Q: The target is the chi subunit of DNA polymerase III from Pseudomonadota: MTQIFFYHGAVDKIAAICDLLAKAAAQNKPVLVYAPEPVLAAEIDRFLWVHPPTGFVPHCLSGSPLASQTPIVIAHSLEQPPQDERLMNLGREVPSNFSRFSSLIEVVGEDEEDRRAGRERARFYKDRGYEVKFISLGGAA

The starting minibinder is: MSKTFKEFLGNFPMILAFIQRMYKRAPKSERPGLKAMYEEHLTKKVKAVGRLAKRKEGLSDAETKAQTKAVTALMLRKLRKALAAID

In silico complex, binder last:
Amino acid sequence: MTQIFFYHGAVDKIAAICDLLAKAAAQNKPVLVYAPEPVLAAEIDRFLWVHPPTGFVPHCLSGSPLASQTPIVIAHSLEQPPQDERLMNLGREVPSNFSRFSSLIEVVGEDEEDRRAGRERARFYKDRGYEVKFISLGGAA
Amino acid sequence: MSKTFKEFLGNFPMILAFIQRMYKRAPKSERPGLKAMYEEHLTKKVKAVGRLAKRKEGLSDAETKAQTKAVTALMLRKLRKALAAID
């Protein structure tokens, strides 16, 4: 049964997402990043190129021939996932077929609209019997 | 040269190897756009390395500017040579 990790309280949502991805990549834990909005997908891509400044987080788009060999893959669609270990949801809605993955990562910032949408997704998961682990971000652990 | 810039340069061969794999596998019609994109991203990255070096090591503005310029030029030369060898 999919484990759901719900990260909340991100002061800088993009930075929090990218920090999580950098940690997963460093531990050889692949993550499929579902980013249905192209602007957000582009922001994540640009941030991963630059941060951390002296290091590098290997990443590509899901259409890349390197997708199966790259720890972080950014996708607009979940139709043909390169792996079924970890899904990170950056969409506003519950991702289709999320139960195919061993883990689902949710990230919610401090924006009220984002918080409201996040509460609705958390309720959806709880109503269906999924265990949801809530983790606070922003340095106030 | 600052330790922060040396750390970046130590990691750069791995970054370049990843870029070469992506560039080699890309459609030839997309290569000019990818080359411009890599140059832009890596130039911004070296500037971020400079800001970190200033914070961590206390470089002056003049030192930061000089080392950022030198490392950017070196990185771009290596990147351009590596991509040209694929073209």

Where do they meet?

A: Binder helices 1 and 2 cover a target helix bearing D45, R46 and W49, the loop from P52 to P58, and a patch around L66. Every structure and effect described here is a model's prediction, plausible but unverified by measurement. Each round alters the template, meaning the best design so far.

Q: Binder T4 grazes target T54, E7 hydrogen-bonds to it, and I19 touches target W49. Do T4->Y, E7->S and I19->L weaken or strengthen the grip?

A: They weaken the predicted grip greatly. No reliable placement emerges, so the cause is unclear.

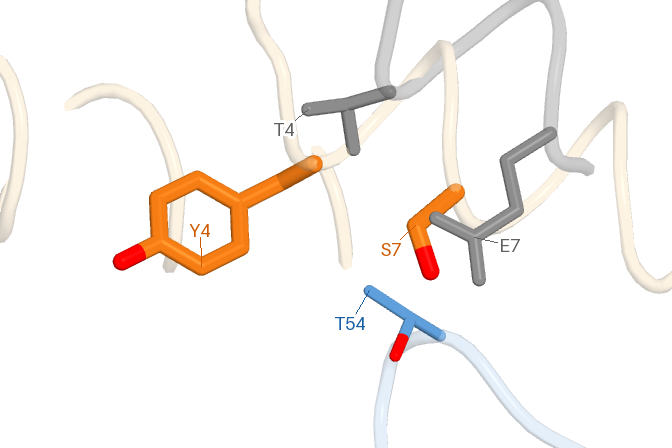
T4->Y and E7->S beside target T54, with old side chains gray, new ones orange and target residues blue. Throughout, dashed lines are the polar contacts of just the one model drawn; the description keeps to bonds found in a majority of the models.

Q: Binder F18 touches target F56, P58 and T70; binder Y38 meets target W49; and K45 hydrogen-bonds to the target backbone at W49, V50, P52, P53 and G55. How would F18->R, Y38->W and K45->G fare?

A: Likely far worse, with no dependable docking. Glycine cannot replace lysine's side-chain bonds, which may contribute.

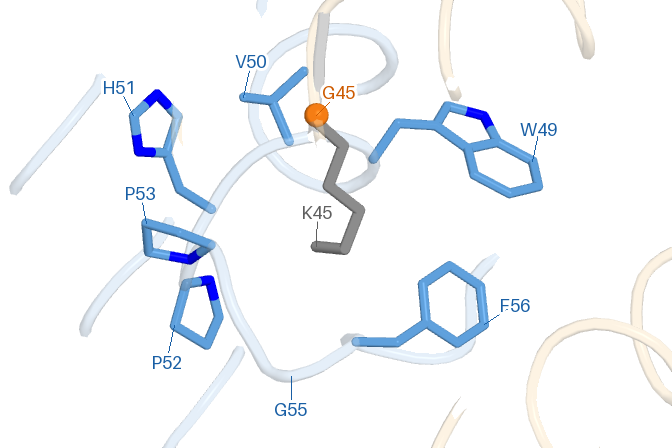
K45->G, overlaid on the template's pose, near target W49, P53 and G55.

Q: Binder I15 and I19 rest against target F56 and W49, respectively. Should we expect improvement from I15->M and I19->F?

A: No, expect a steep decline and an uncertain pose. Both remain hydrophobic, so shape may matter beside these rings.

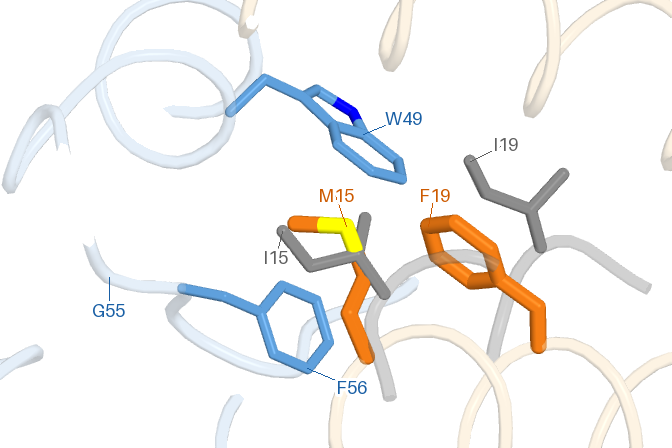
I15->M and I19->F beside target W49 and F56.

Q: Is binding diminished by F18->H and K45->W, which replace a contact with target F56 and the backbone bonds?

A: Yes, predicted binding falls sharply, without a settled placement. Histidine is more polar than phenylalanine, and tryptophan probably cannot mimic lysine's ammonium group among the carbonyls.

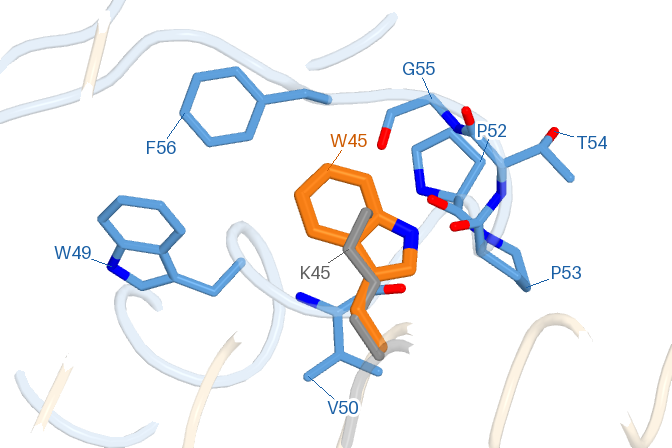
K45->W, overlaid on the template's pose, near target W49, P52 and P53.

Q: Binder E7, I15 and V49 cover target P53, T54 and F56. With E7->Y, I15->V and V49->S, how would affinity compare?

A: Much lower, the model suggests. The pose is too uncertain to single out a substitution.

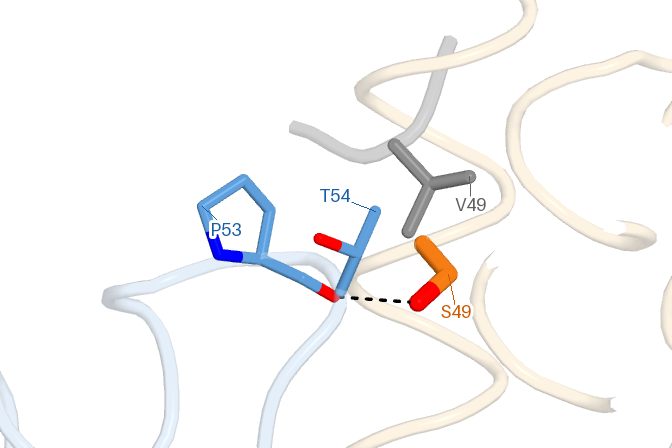
V49->S beside target P53 and T54.

Q: Binder F8 touches target T54, and M22 touches target L66. Is the variant with F8->V and M22->Q tighter or looser?

A: Tighter, by prediction, and it becomes the template. Both new residues keep the same partners, so the contacts don't explain the gain.

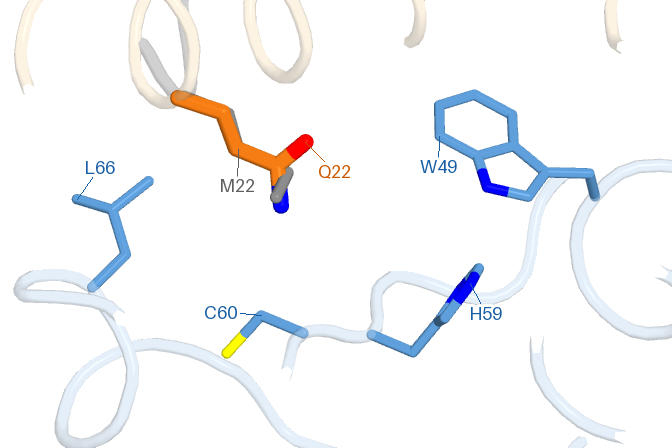
M22->Q near target C60 and L66.

Q: Do E7->Y and F18->Y, at the contacts with target T54 and with F56, P58 and T70, weaken or strengthen the grip?

A: They weaken the modelled grip severely, and the binder shifts. Y7 touches target T54 without a hydrogen bond; Y18 keeps target F56 and bonds to the backbone of target A25. Its added hydroxyl may favor a different seat.

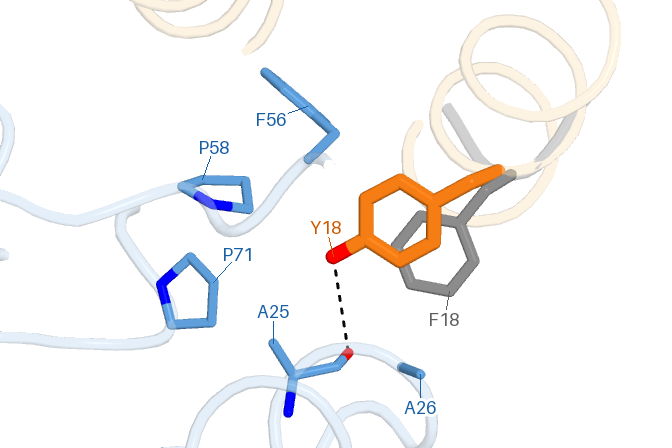
F18->Y near target A25 and F56, with the old binder overlaid on the new pose.

Q: Binder V8 meets target T54, while K44 skims target V50. How would V8->S and K44->Y fare?

A: Likely far worse. S8 still meets target T54 and Y44 reaches target R46 and V50. Despite new hydrogen bonds elsewhere, binder H41 loses its packing against target R46, and K45 against target P53, suggesting a disturbed fit.

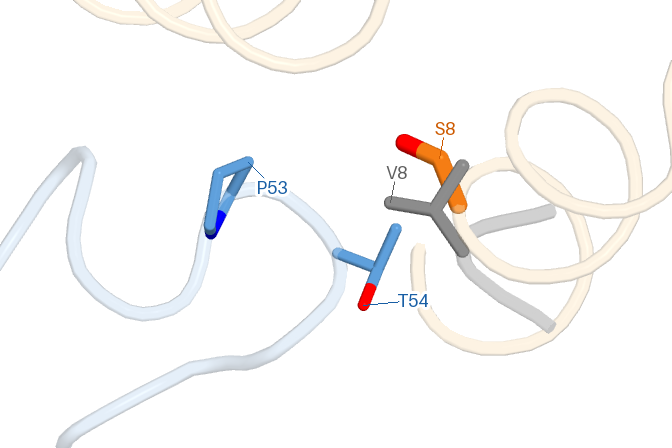
V8->S beside target P53 and T54.

Q: Binder F18 covers target F56, K45 bonds to the loop backbone, and A48 touches target P53. Should F18->N, K45->M and A48->L bring improvement?

A: No, expect a large decline, with no trustworthy pose. Losing both an aromatic ring and lysine's hydrogen-bond donor is a plausible cause.

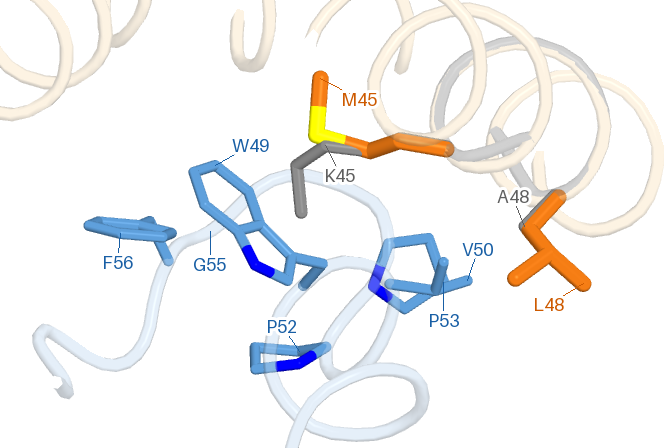
K45->M and A48->L, overlaid on the template's pose, near target V50 and P53.

Q: Binder V8 contacts target T54, and H41 lies against target R46 and W49. Is binding diminished by V8->F and H41->R?

A: No, predicted binding is enhanced, and this becomes the template. Those contacts persist, R41 adds a salt bridge to target D45, and K45 regains a backbone bond to target V50. Charge pairing may help, though the restored F8 could share the credit.

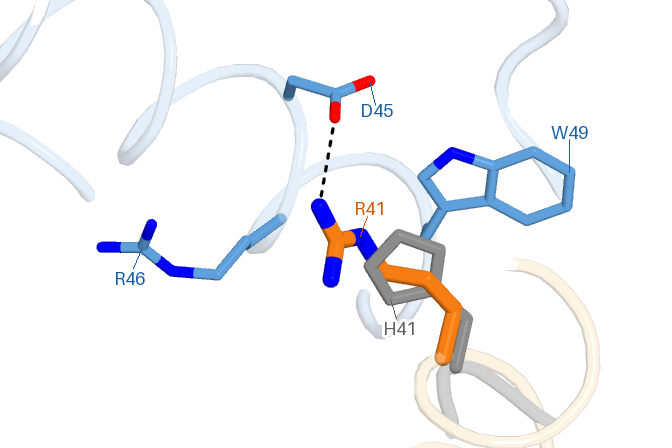
H41->R beside target D45, R46 and W49.

Q: Binder E7 bonds to target T54, and L52 touches target P53. With E7->S and L52->S, how would affinity compare?

A: Computed affinity is much lower. Both serines keep contact, but position 7's hydrogen bond disappears, K45 and A48 stop packing against target P53, and K45 loses its bond to target V50. Small polar residues may support this loop poorly.

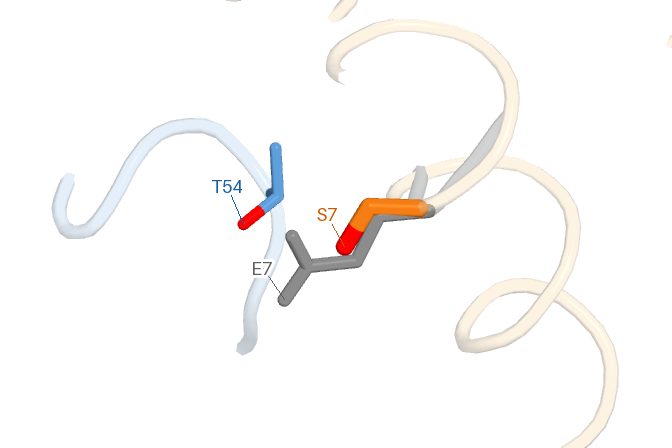
E7->S beside target T54.

Q: Binder M14 brushes target F56, R25 meets target P65, and K45 holds the loop backbone. Are we tighter or looser with M14->V, R25->L and K45->W?

A: Far looser, by prediction, with no clear docking. Losing the lysine's bonds is again a likely contributor.

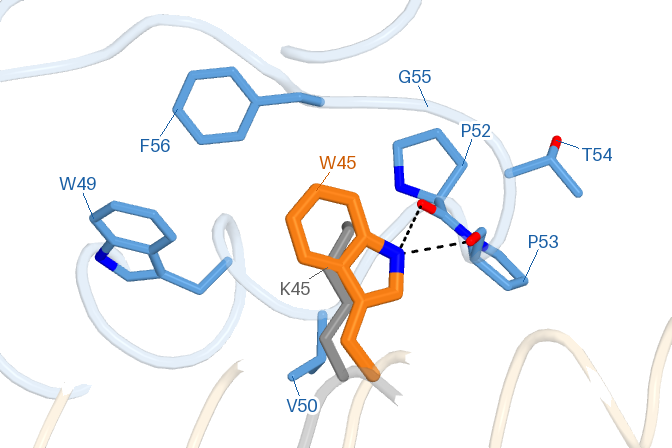
K45->W near target W49, P53 and G55.

Q: Do E7->H and R41->W, replacing the hydrogen bond to target T54 and the bridge to target D45, weaken or strengthen the grip?

A: They greatly weaken the expected grip, leaving the placement unresolved. Tryptophan cannot form that salt bridge, which may be part of the reason.

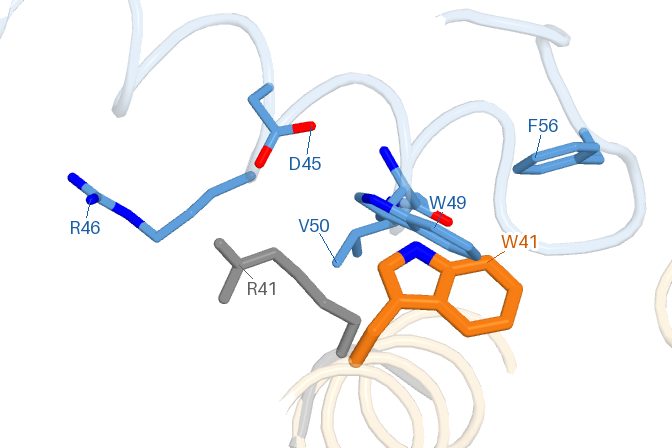
R41->W, overlaid on the template's pose, near target D45, R46 and W49.

Q: Binder Q22 touches target L66, R25 touches target P65, and K44 grazes target V50. How would Q22->M, R25->H and K44->D fare?

A: Likely better, and all three enter the template. M22 nestles against target C60 and L66, H25 also meets target L66, and D44 stays peripheral, although K45 loses its bond to target V50. Fuller coverage of the hydrophobic patch may explain the gain.

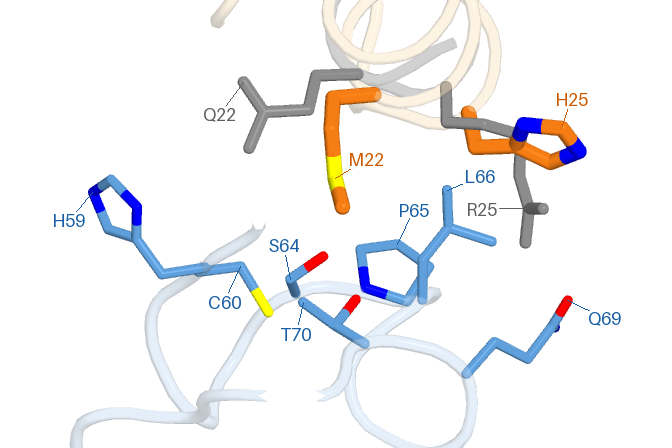
Q22->M and R25->H near target C60, P65 and L66.

Q: Binder R21 touches target L66 and hydrogen-bonds to target Q69; binder R55 and T68 make no lasting contact. Should R21->K, R55->K and T68->V bring improvement?

A: No, expect no meaningful change, so the template stays. K21 keeps both contacts, probably because it too is long and positive, and the others remain outside the interface.

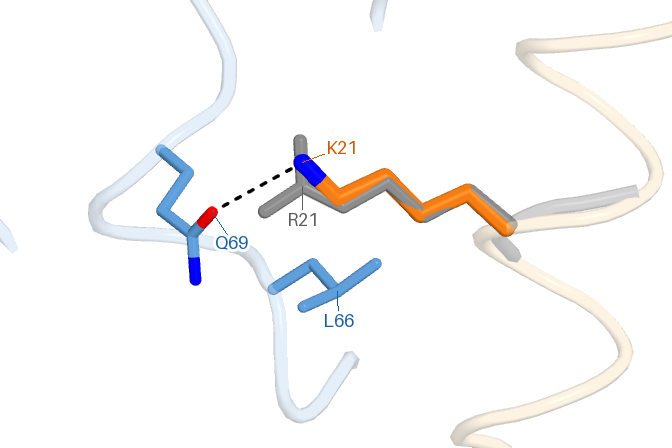
R21->K beside target L66 and Q69.

Q: Binder Y38 touches target W49, and V49 meets target P53 and T54. Is binding diminished by Y38->F and V49->M?

A: Yes, predicted binding is diminished. F38 keeps its partner, but M49 and F8 lose target T54, and contacts around target W49 rearrange. The longer methionine may fit poorly, or the missing hydroxyl may matter.

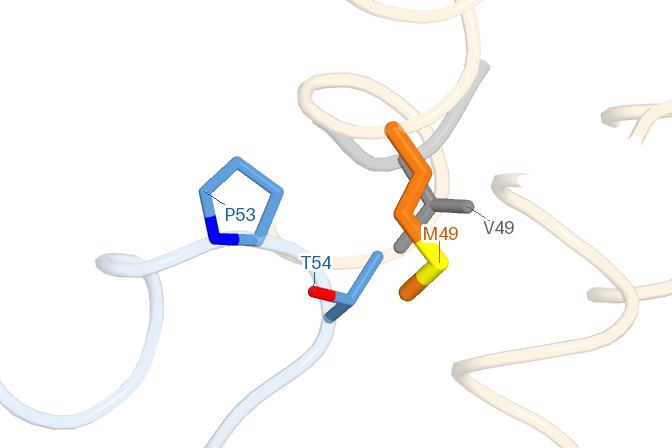
V49->M beside target P53 and T54.

Q: Binder R21 engages target L66 and Q69, while binder R80 lies outside the interface. With R21->A and R80->K, how would affinity compare?

A: Modelled affinity is comparable, and the template stays. A21 only brushes target L66 and loses the hydrogen bond. That bond may be dispensable, or a new salt bridge from binder E40 to target R46 may compensate.

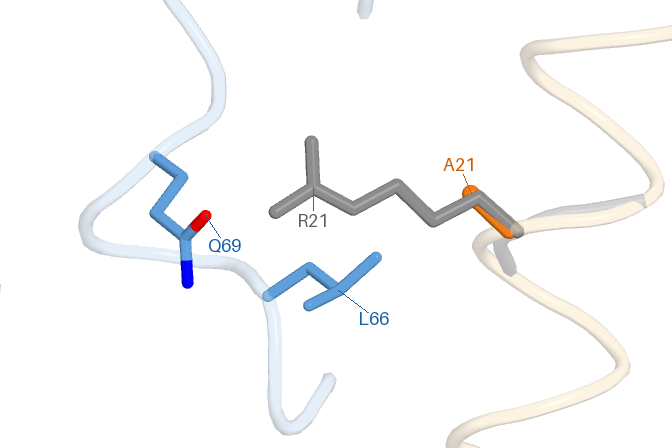
R21->A beside target L66 and Q69.

Q: Binder I19 and L42 lie against target W49, and L52 against target P53. Is the variant with I19->E, L42->I and L52->R tighter or looser?

A: Much looser, the model predicts. E19 and R52 keep their partners, but I42 disengages, A48 loses target P53, and V49 loses target T54. Placing charges against nonpolar rings is probably costly.

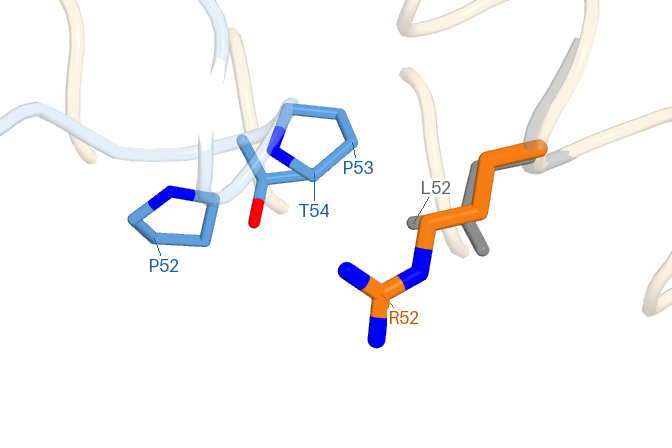
L52->R near target P52, P53 and T54.

Q: Binder E7 bonds to target T54, A48 touches target P53, and V49 touches both. Do E7->N, A48->Y and V49->S weaken or strengthen the grip?

A: Neither; the predicted grip is essentially unchanged, and the template stays. N7 touches target T54 without bonding, Y48 spreads over target V50, H51 and P53, and S49 bonds to the backbone of target P53. These gains may offset the losses.

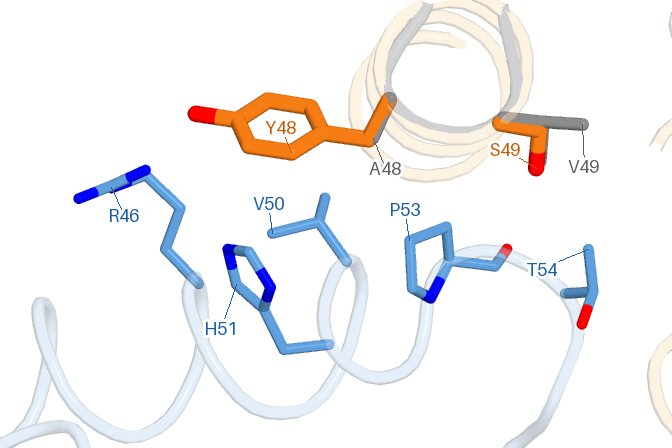
A48->Y and V49->S near target V50, H51, P53 and T54.

Q: Which design comes out best?

A: The template carrying R25->H, H41->R and K44->D, with F8 and M22 restored, is predicted to be far better than the start: MSKTFKEFLGNFPMILAFIQRMYKHAPKSERPGLKAMYEERLTDKVKAVGRLAKRKEGLSDAETKAQTKAVTALMLRKLRKALAAID

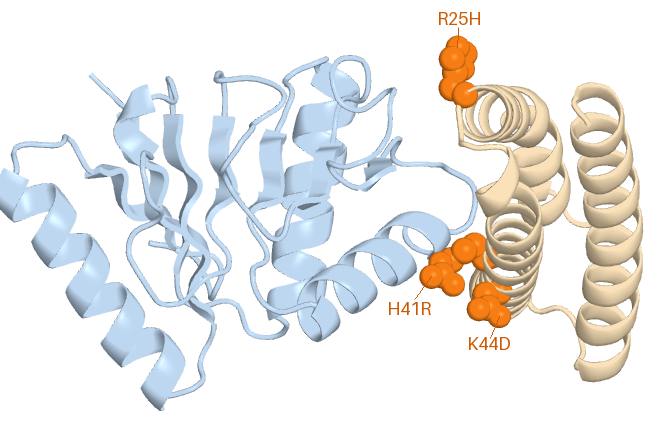
The final complex, with the target pale blue, the binder pale orange and side chains differing from the start as orange spheres.

Q: What does this target want from a binder?

A: The predictions favor a lysine at binder position 45 to bond with the target's loop backbone. Every variant replacing it fares far worse, though always alongside other substitutions. They also favor hydrophobic cover: binder I15 and F18 on target F56; binder I19, Y38 and L42 on target W49; and binder A48, V49 and L52 on target P53. At the edges, the best design pairs R41 with target D45 and sets M22 and H25 against target L66.

Binder position 21 appears tolerant, position 8 takes valine or phenylalanine, and positions 7, 48 and 49 can change together, although other variants lacking E7 decline. The predictions discourage combinations that put charged or more polar residues at binder positions 18, 19 or 52, or tryptophan at 41 or 45.